The target was a lysozyme inhibitor LprI family protein from Desulfovibrio sp.

Target sequence (residues cited without a prefix): SGGVTTEMLGCLQQAYEYWDARLNTNYKKARQACKSSSDPKACSDKLLKGQRAWVQYKKAFTDLVQLPNEGGSMARLNSMSFLTGETRKQALLLGQIAGE

Starting antibody Fv (heavy chain H:, light chain L:, each numbered sequentially): VH: EVQLQQSGAELVRPGASVKLSCTASGFDIKYSRMHWVKQRPEQGLEWIGRINPINGVIRYAPKFQDKATITADTSSNTAYLQLSSLTSEDTAVYYCTRLIDSPFEGVGYWGQGTTLTVSS VL: DIQMTQTTSSLSASLGDRVTISCRASQDIDYDLNWYQQKPDGTVKLLIYYDDHLESGVPSRFSGSGSGTDYSLTISNLEQEDIATYFCQQYYSFPFTFGGGTKVEIK

Modelled complex:
Amino acid sequence: SGGVTTEMLGCLQQAYEYWDARLNTNYKKARQACKSSSDPKACSDKLLKGQRAWVQYKKAFTDLVQLPNEGGSMARLNSMSFLTGETRKQALLLGQIAGE
Amino acid sequence: EVQLQQSGAELVRPGASVKLSCTASGFDIKYSRMHWVKQRPEQGLEWIGRINPINGVIRYAPKFQDKATITADTSSNTAYLQLSSLTSEDTAVYYCTRLIDSPFEGVGYWGQGTTLTVSS
Amino acid sequence: DIQMTQTTSSLSASLGDRVTISCRASQDIDYDLNWYQQKPDGTVKLLIYYDDHLESGVPSRFSGSGSGTDYSLTISNLEQEDIATYFCQQYYSFPFTFGGGTKVEIK
């Protein structure tokens, strides 16, 4: 009844949830890794600054990618696809920073 | 301007249920985590739980697992707290808040609070 | 559950004083700590997040510091509008928990 679009949205939302959890776990691991640096507080402050910038980037572009479809089901697919993909990339970057 | 506007005071009888609301303006709740907090003079502030409205995932404090139901409606930009099987222990002020659990989004607005009185 | 302890429940100070409010966690919370101000009318406002980051619009006379289990909020120049109760809150692990509050009054 919802067809292919509804199933795709459900899969994307599950993937987003997975990668959001991974992102938050890896952020904390990266903060922990900062304790080994020559200036642990400076390390953690720079990590915070970078993550705040990423949140602003993510929000702005999530909103942008839905504009061509004026809020229809394709707009939701586009925004969820972007959000999930960017969250995965950031989770992996934070994992690299944590020393994985 | 960011605001969280909560529903008005409630006077209810023991055993009843109540649903409190929290409507956001100035931001879209789908990009936030929305929290509920209970305040009583002698018990202080107690965190009830959190919802992530984009996917509906909820976390509850164990004490409230069987008492509270948190929901959100992104189309109306509103979060809800339902309390069931009310007793005098549920008499309190209830606050909604955003993002009190973020190390990097630091915008923790609070609603004005809703007073719930459970009276036999 | 992580217990948050504010051993001073009430303090009195003069206008212009430097006031420090302490908060101790029952375990290391790795800077995952917020400070809130609750005015007498019940209004609650975030002051400090992640130990020492000042929230937008909060006066610079407020500052946070600490590490591990021990954190503090400092008001460098107490003003009349700072009469309030101050709470710490940890978000290191579920369930999130608050300190019991420290009420600040002008003598």

All structures and outcomes below came from computational prediction, and none was measured in an assay.

The first design carried H:S32Y in CDR-H1, where the serine had no steady target contact. Predicted affinity was maintained relative to the starting Fv, which remained the reference. The tyrosine packed against Lys59, but L:Tyr49 lost its hydrogen bond to Arg52, possibly offsetting the gain.

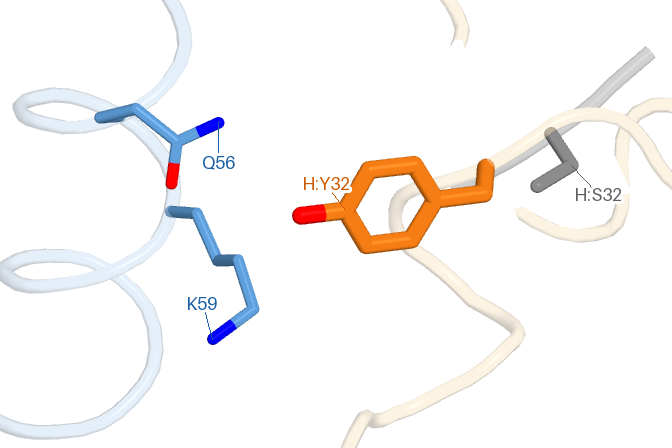
H:S32Y with Gln56 and Lys59, showing the old side chain in gray, the new one in orange and target residues in blue. Throughout, dashed lines are the polar contacts of just the one model drawn; the text goes by what most predictions agree on, which may be fewer bonds.

L:Y91F removed the hydroxyl from a CDR-L3 tyrosine that lacked steady target contact. Computed scoring placed this design above the reference, which it replaced. The phenylalanine made no steady contact either, but H:Lys30 gained a salt bridge with Asp63, the H:Asn55 backbone a hydrogen bond to Gln13, and L:His53 one to Arg31. The effect was presumably indirect.

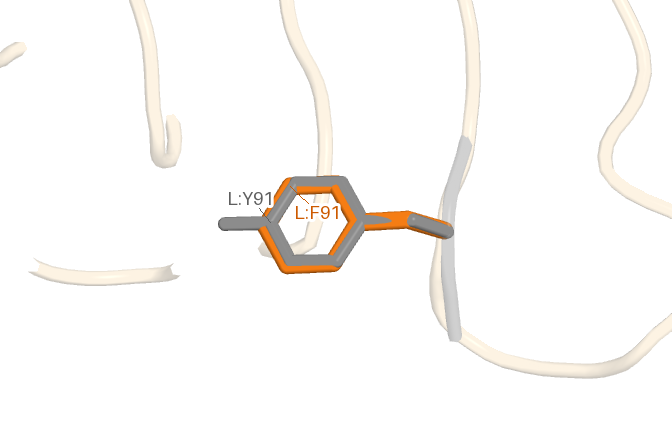
L:Y91F, with the old binder laid onto the new pose and no target residue near enough to draw.

Next came H:N55F+H:S102Q. In CDR-H2, H:Asn55 had rested against Gln13 and Met80 and hydrogen-bonded to Gln13 and Glu17; in CDR-H3, H:Ser102 had no steady partner. The pair left the modelled hold on the target tighter and became the reference. H:Phe55 packed among Leu12, Gln13, Tyr16, Met80 and Leu83, its backbone bonding to Gln13 and Arg76, while H:Gln102 hydrogen-bonded to Asp20 and Asn24. The H:Ile54 backbone also engaged Arg76. A ring on a largely hydrophobic patch and a longer amide reaching polar partners were both plausible contributors.

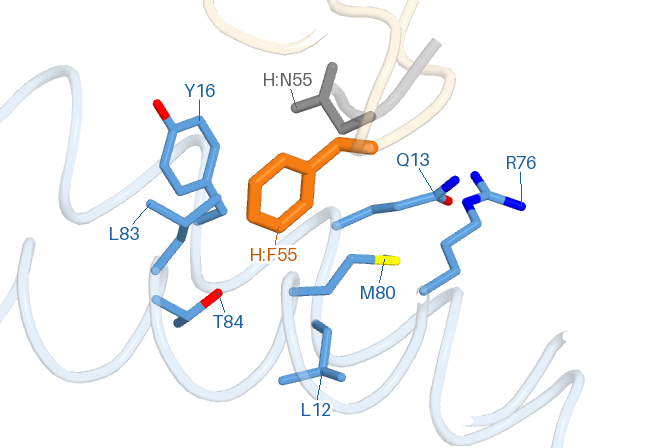
H:N55F with Leu12, Gln13, Tyr16, Arg76, Met80, Leu83 and Thr84.

H:G56K added a side chain to a CDR-H2 glycine that only grazed Gln13 and Arg76. The model suggested essentially no effect on recognition, and the edit was not kept. The lysine lay against Arg76, where charge repulsion may have cancelled the added packing.

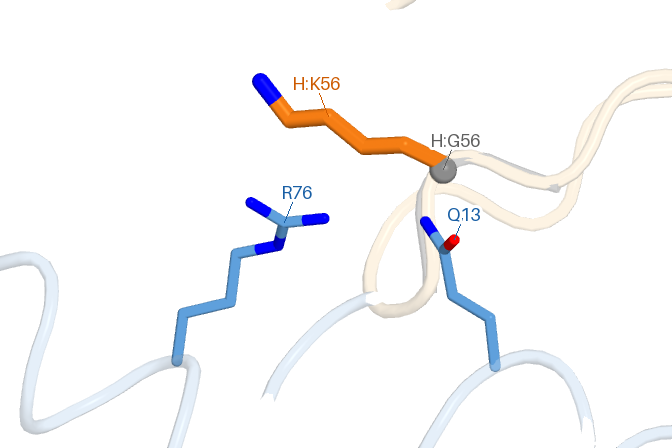
H:G56K with Gln13 and Arg76.

H:F55Y+H:Q102D altered the ring on the hydrophobic patch and the amide bonded to Asp20 and Asn24. The pair was predicted to be highly detrimental to binding and was dropped. H:Tyr55 hydrogen-bonded to Thr84 but lost Leu12 and Leu83, H:Asp102 found no steady partner, and H:Pro103 left Asn24, Tyr27 and Lys28. A short carboxylate near Asp20 and a hydroxyl on the greasy patch could each have been responsible.

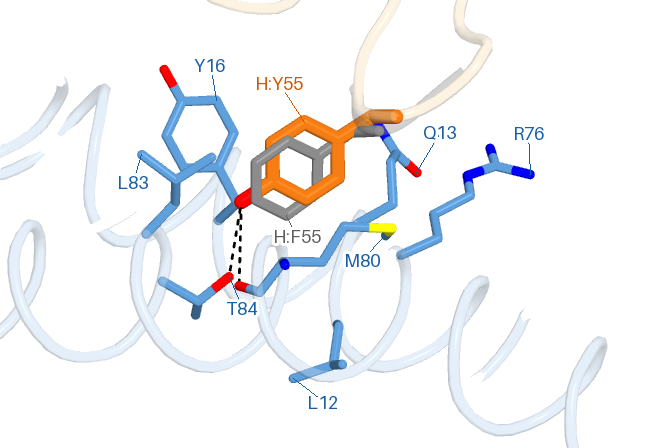
H:F55Y with Leu12, Gln13, Tyr16, Arg76, Met80, Leu83 and Thr84.

H:Y31W enlarged a CDR-H1 tyrosine that packed on Lys59, Thr62 and Asp63 and hydrogen-bonded to Asp63 and the Lys59 backbone. Predicted affinity decreased, and the reference stood. Tryptophan touched Lys59, Thr62 and Leu83 but made neither hydrogen bond, and the H:Ile54 backbone released Arg76. Polar bonding appeared to matter more here than ring size.

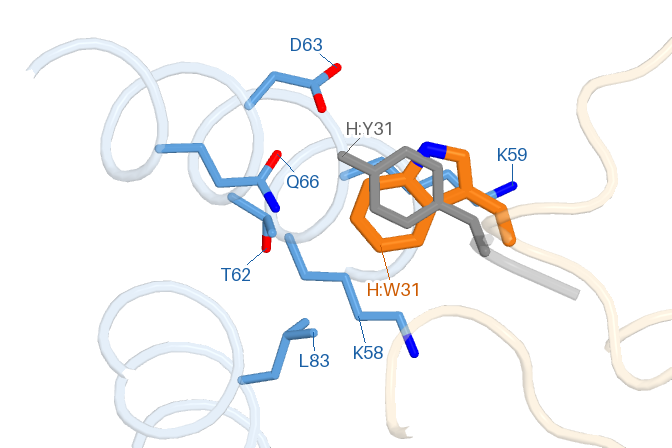
H:Y31W with Lys58, Lys59, Thr62, Asp63, Gln66 and Leu83.

The next design was H:F55E+H:F104L+H:G106V+L:Y49V. H:Phe55 covered the hydrophobic patch, and H:Phe104 in CDR-H3 packed on Leu23, Tyr27, Gln51 and Val55 with a backbone bond to Arg52. H:Gly106 brushed Arg52, to which framework L:Tyr49 hydrogen-bonded. Computed scoring placed the design far below the reference, and it was discarded. The pose shifted, and H:Glu55 packed only on Tyr16, close to the like-charged Glu17. H:Leu104 traded Tyr27 for Trp54, H:Val106 stayed peripheral, and the Arg52 bonds from H:104 and L:49 vanished. Removing aromatic rings from several contact sites probably cost too much.

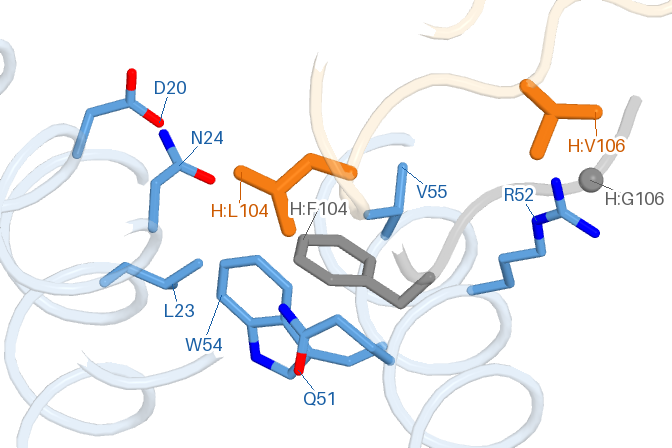
H:F104L and H:G106V with Asp20, Leu23, Asn24, Gln51, Arg52, Trp54 and Val55, the old binder laid onto the new pose.

H:P103M+L:Y31V replaced the CDR-H3 proline lying on Asn24, Tyr27 and Lys28 and a CDR-L1 tyrosine that grazed Lys35. The modelled hold was looser, so neither edit was kept. H:Met103 gave up that packing for a backbone bond to Arg52, and L:Val31 only skimmed Arg31. The links from H:Gln102 to Asp20, H:Lys30 to Asp63 and H:Phe55 to Arg76 were lost. Although H:Glu105 gained a salt bridge with Lys58, the rearranged loop apparently fitted less well.

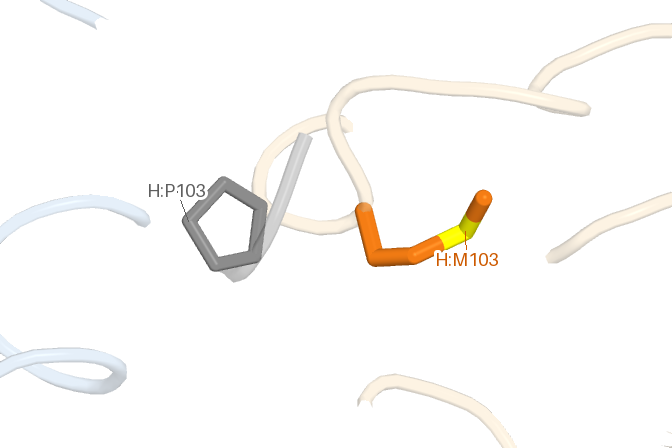
H:P103M, with the old binder laid onto the new pose and no target residue close enough to draw.

In H:Y31H+H:G56L+L:D32E+L:Y49T, the outgoing H:Tyr31 engaged Lys59, Thr62 and Asp63, H:Gly56 grazed Gln13 and Arg76, L:Asp32 paired with Lys28, and L:Tyr49 bonded to Arg52. The model suggested that recognition was severely hindered, and the reference was retained. H:His31 kept the Asp63 hydrogen bond and L:Glu32 the salt bridge, while H:Leu56 had no steady contact. L:Thr49 lost the Arg52 bond, and H:Pro103 slipped off Asn24 and Tyr27. These losses may have mattered, but no single edit could be blamed.

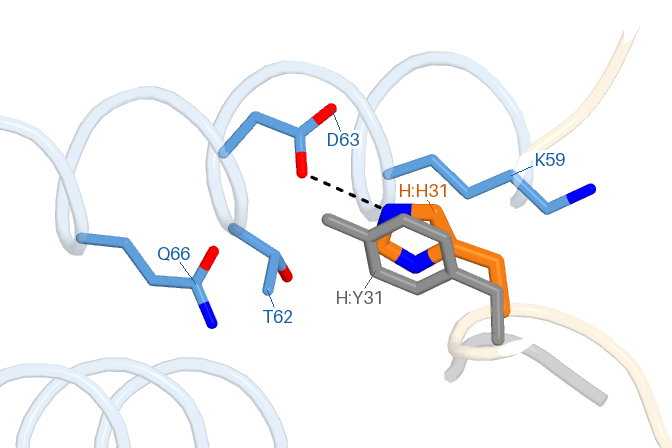
H:Y31H with Lys59, Thr62, Asp63 and Gln66.

H:P103G alone removed the ring that rested on Asn24, Tyr27 and Lys28. It was predicted to be detrimental to binding and was not adopted. Glycine scarcely reached Asn24, and neighbouring H:Gln102 lost its bond to that residue. Proline likely supplied both a packing surface and a backbone constraint that positioned the loop.

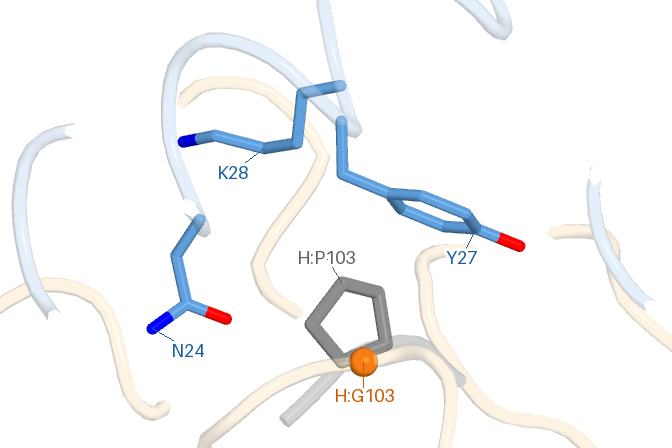
H:P103G with Asn24, Tyr27 and Lys28.

H:E105L+L:Y31R changed two marginal contacts, the CDR-H3 glutamate near Arg52 and Val55 and the tyrosine near Lys35. Predicted affinity decreased, leaving the reference in place. H:Leu105 packed on Val55, but L:Arg31 brought a positive charge close to Lys35. Adding a base and removing an acid probably suited this lysine- and arginine-rich surface poorly.

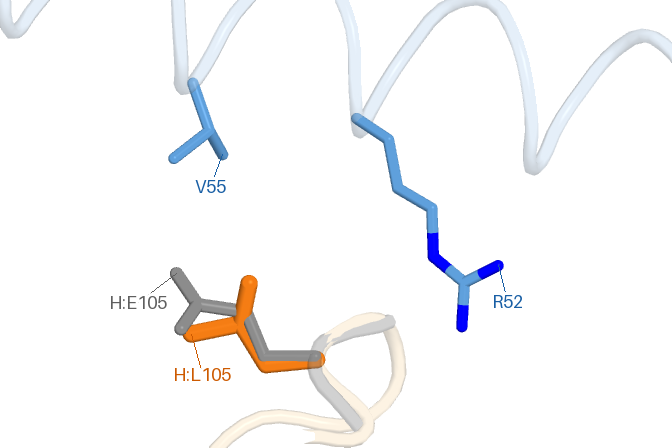
H:E105L with Arg52 and Val55.

H:K30N+H:Y31G+H:G106S+L:D30E followed. H:Lys30 and H:Tyr31 both bound Asp63, the tyrosine also covering Lys59 and Thr62; H:Gly106 brushed Arg52, and L:Asp30 formed a salt bridge with Lys28. Computed scoring put the design far beneath the reference, and it was set aside. H:Asn30 merely grazed Gln66, H:Gly31 and L:Glu30 had no steady contacts, and H:Ser106 remained marginal. Losing the CDR-H1 grip around Asp63 was a likely contributor.

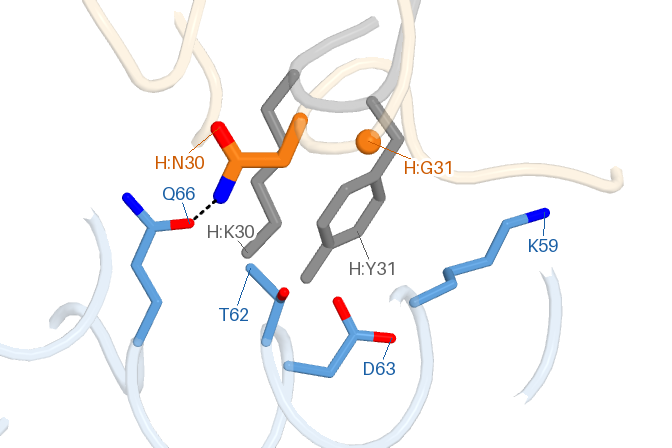
H:Y31G and H:K30N with Lys59, Thr62, Asp63 and Gln66.

H:K30R+H:F55I+H:G56S+L:D32Q replaced the salt-bridge partners of Asp63 (H:Lys30) and Lys28 (L:Asp32), the ring on the hydrophobic patch and the lightly touching glycine beside it. The modelled hold was much looser, and nothing was carried forward. Both salt bridges disappeared, even though arginine preserved the charge. H:Ile55 packed only on Tyr16, H:Ser56 had no steady contact, and H:Pro103 left Asn24 and Lys28. Hydrophobicity alone seemed insufficient to span the patch, although the other losses confounded this reading.

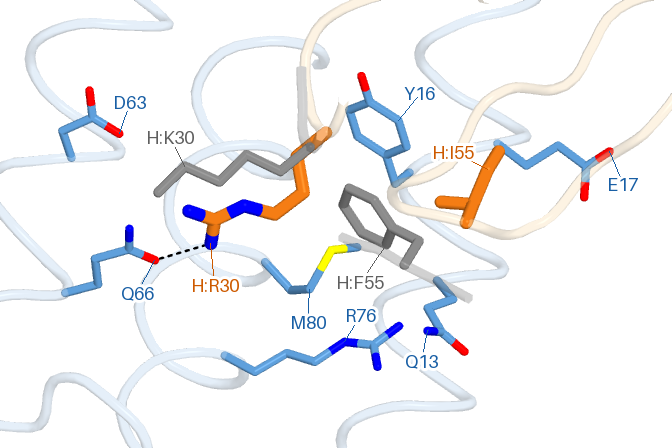
H:F55I and H:K30R with Gln13, Tyr16, Glu17, Asp63, Gln66, Arg76 and Met80.

H:G56L+H:V57L enlarged adjacent CDR-H2 residues, the glycine grazing Gln13 and Arg76 and a valine packed on Gln13. The model suggested enhanced recognition, and this design became the reference. H:Leu56 lay against Arg76, H:Leu57 spread over Gln13, Tyr16 and Glu17, and a backbone bond to Arg76 passed from H:Phe55 to H:Pro53. Broader packing without added charge was a plausible explanation. H:G56L had also appeared in an unfavourable combination, so any benefit from it probably depended on context.

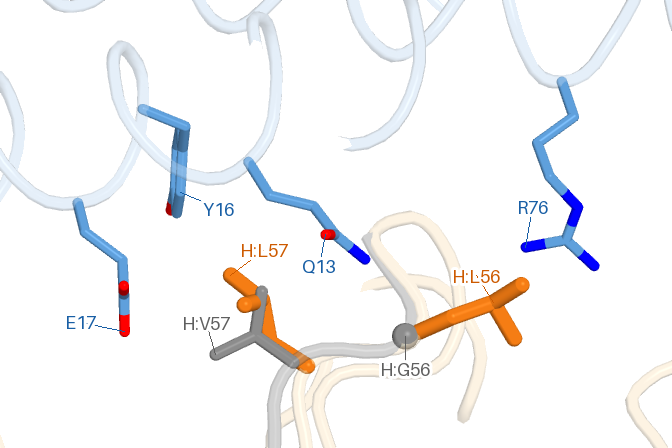
H:V57L and H:G56L with Gln13, Tyr16, Glu17 and Arg76.

In H:Y31H+H:S32Y+H:I100A+L:Y50F, the outgoing H:Tyr31 engaged Lys59, Thr62 and Asp63, H:Ser32 and H:Ile100 lacked steady contacts, and L:Tyr50 in CDR-L2 packed on Lys28 and Arg31. The set was predicted to be beneficial for binding and became the reference. H:His31 retained Lys59, Thr62 and the Asp63 bond, and H:Tyr32 both packed on and hydrogen-bonded to Lys59. H:Ala100 stayed off the target, and L:Phe50 preserved the earlier packing. H:Arg33 gained a salt bridge with Asp20, while L:Asp52 lost one with Arg31. Since H:S32Y had been neutral alone and H:Y31H part of an unfavourable set, the gain may have depended on the combination.

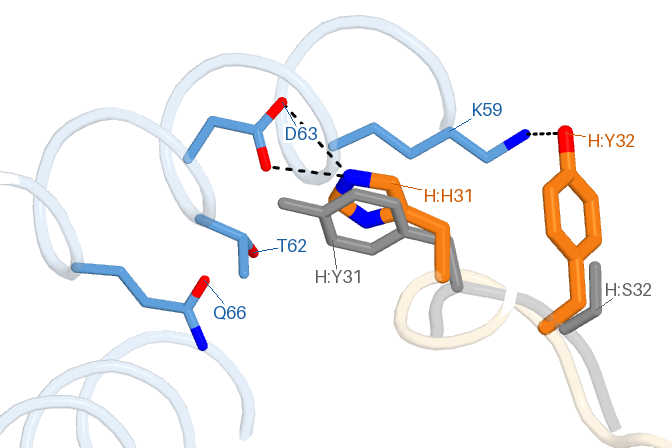
H:Y31H and H:S32Y with Lys59, Thr62, Asp63 and Gln66.

The next design was H:E105Q+L:D30E+L:Y49Q+L:H53D. In the reference, H:Glu105 paired with Lys59, L:Asp30 held Lys28 through packing, a salt bridge and a backbone bond, L:Tyr49 bonded to Arg52, and L:His53 skimmed Arg31 and Leu48. Predicted affinity was about the same, and the reference was kept. Both glutamines lost their predecessors' bonds, and L:Glu30 retained only the salt bridge. However, L:Asp53 paired with Arg31 and packed on Leu48, and L:Glu55 paired with Arg52, so gains and losses may have balanced.

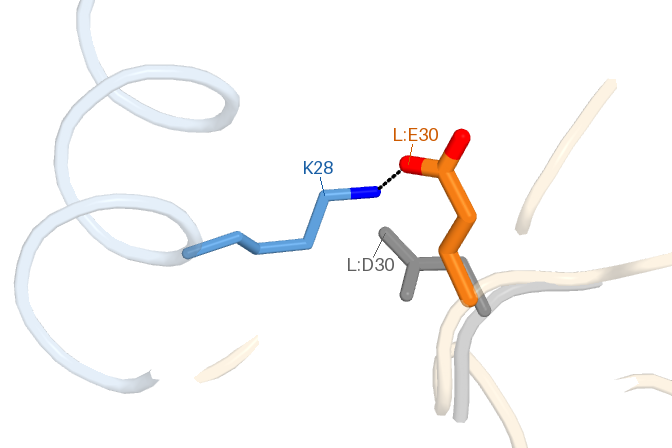
L:D30E with Lys28.

H:I54L+H:F55N+H:P103V+L:Y31L altered the isoleucine packed on Ser79, Met80 and Leu83, the ring on Leu12, Tyr16, Met80 and Leu83, the proline on Asn24, Tyr27 and Lys28, and the tyrosine grazing Lys35. Computed scoring placed the design far below the reference, and it was discarded. H:Leu54 packed only on Met80 and H:Asn55 only on Gln13 and Met80. H:Val103 kept the proline's partners, and L:Leu31 had no steady contact. Backbone bonds from H:Pro53 to Arg76 and H:Phe104 to Arg52 were lost. Uncovering much of the hydrophobic patch probably contributed.

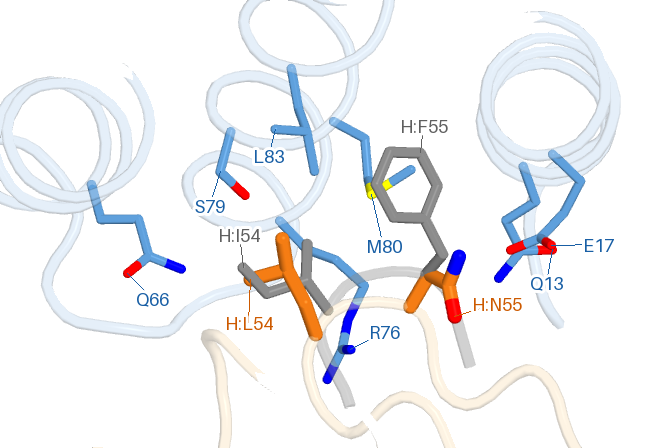
H:F55N and H:I54L with Gln13, Glu17, Gln66, Arg76, Ser79, Met80 and Leu83.

The best design overall carried H:Y31H+H:S32Y+H:N55F+H:G56L+H:V57L+H:I100A+H:S102Q+L:Y50F+L:Y91F. It was predicted to bind far better than the starting Fv, with a confidently modelled interface.

Final sequence: VH: EVQLQQSGAELVRPGASVKLSCTASGFDIKHYRMHWVKQRPEQGLEWIGRINPIFLLIRYAPKFQDKATITADTSSNTAYLQLSSLTSEDTAVYYCTRLADQPFEGVGYWGQGTTLTVSS VL: DIQMTQTTSSLSASLGDRVTISCRASQDIDYDLNWYQQKPDGTVKLLIYFDDHLESGVPSRFSGSGSGTDYSLTISNLEQEDIATYFCQQFYSFPFTFGGGTKVEIK

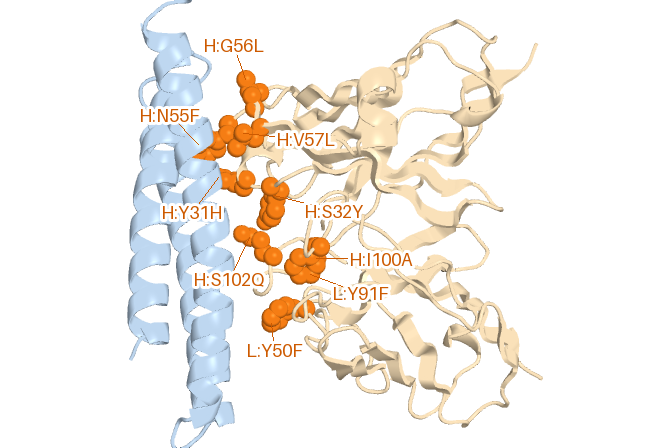
The final complex, with the target in pale blue, the binder in pale orange and side chains that differ from the start as orange spheres.

On this helical target, the predictions favoured hydrophobic CDR-H2 coverage of Leu12, Tyr16, Met80 and Leu83 by H:Ile54 and H:Phe55, flanked by leucines against Arg76, Gln13 and Glu17. In CDR-H3 they favoured a neutral amide at H:102 for Asp20 and Asn24, proline at H:103 against Tyr27, and phenylalanine at H:104 among Leu23, Tyr27, Gln51 and Val55. Around these, the preferred design matched charges: H:Lys30 with Asp63, H:Arg33 with Asp20, H:Arg59 with Glu17, H:Glu105 with Lys59, and L:Asp30 and L:Asp32 with Lys28. It also had a ring at H:31 able to hydrogen-bond to Asp63, tyrosines at H:32 and L:49 for Lys59 and Arg52, and a ring at L:50 against Lys28 and Arg31.

The predictions disfavoured tryptophan at H:31 and glycine at H:103, each tested alone. Evidence from combined edits also argued against replacing H:Phe55, H:Pro103 or H:Lys30, placing acids near Glu17 or Asp20, adding a base near Lys35, and giving up salt bridges without forming new ones.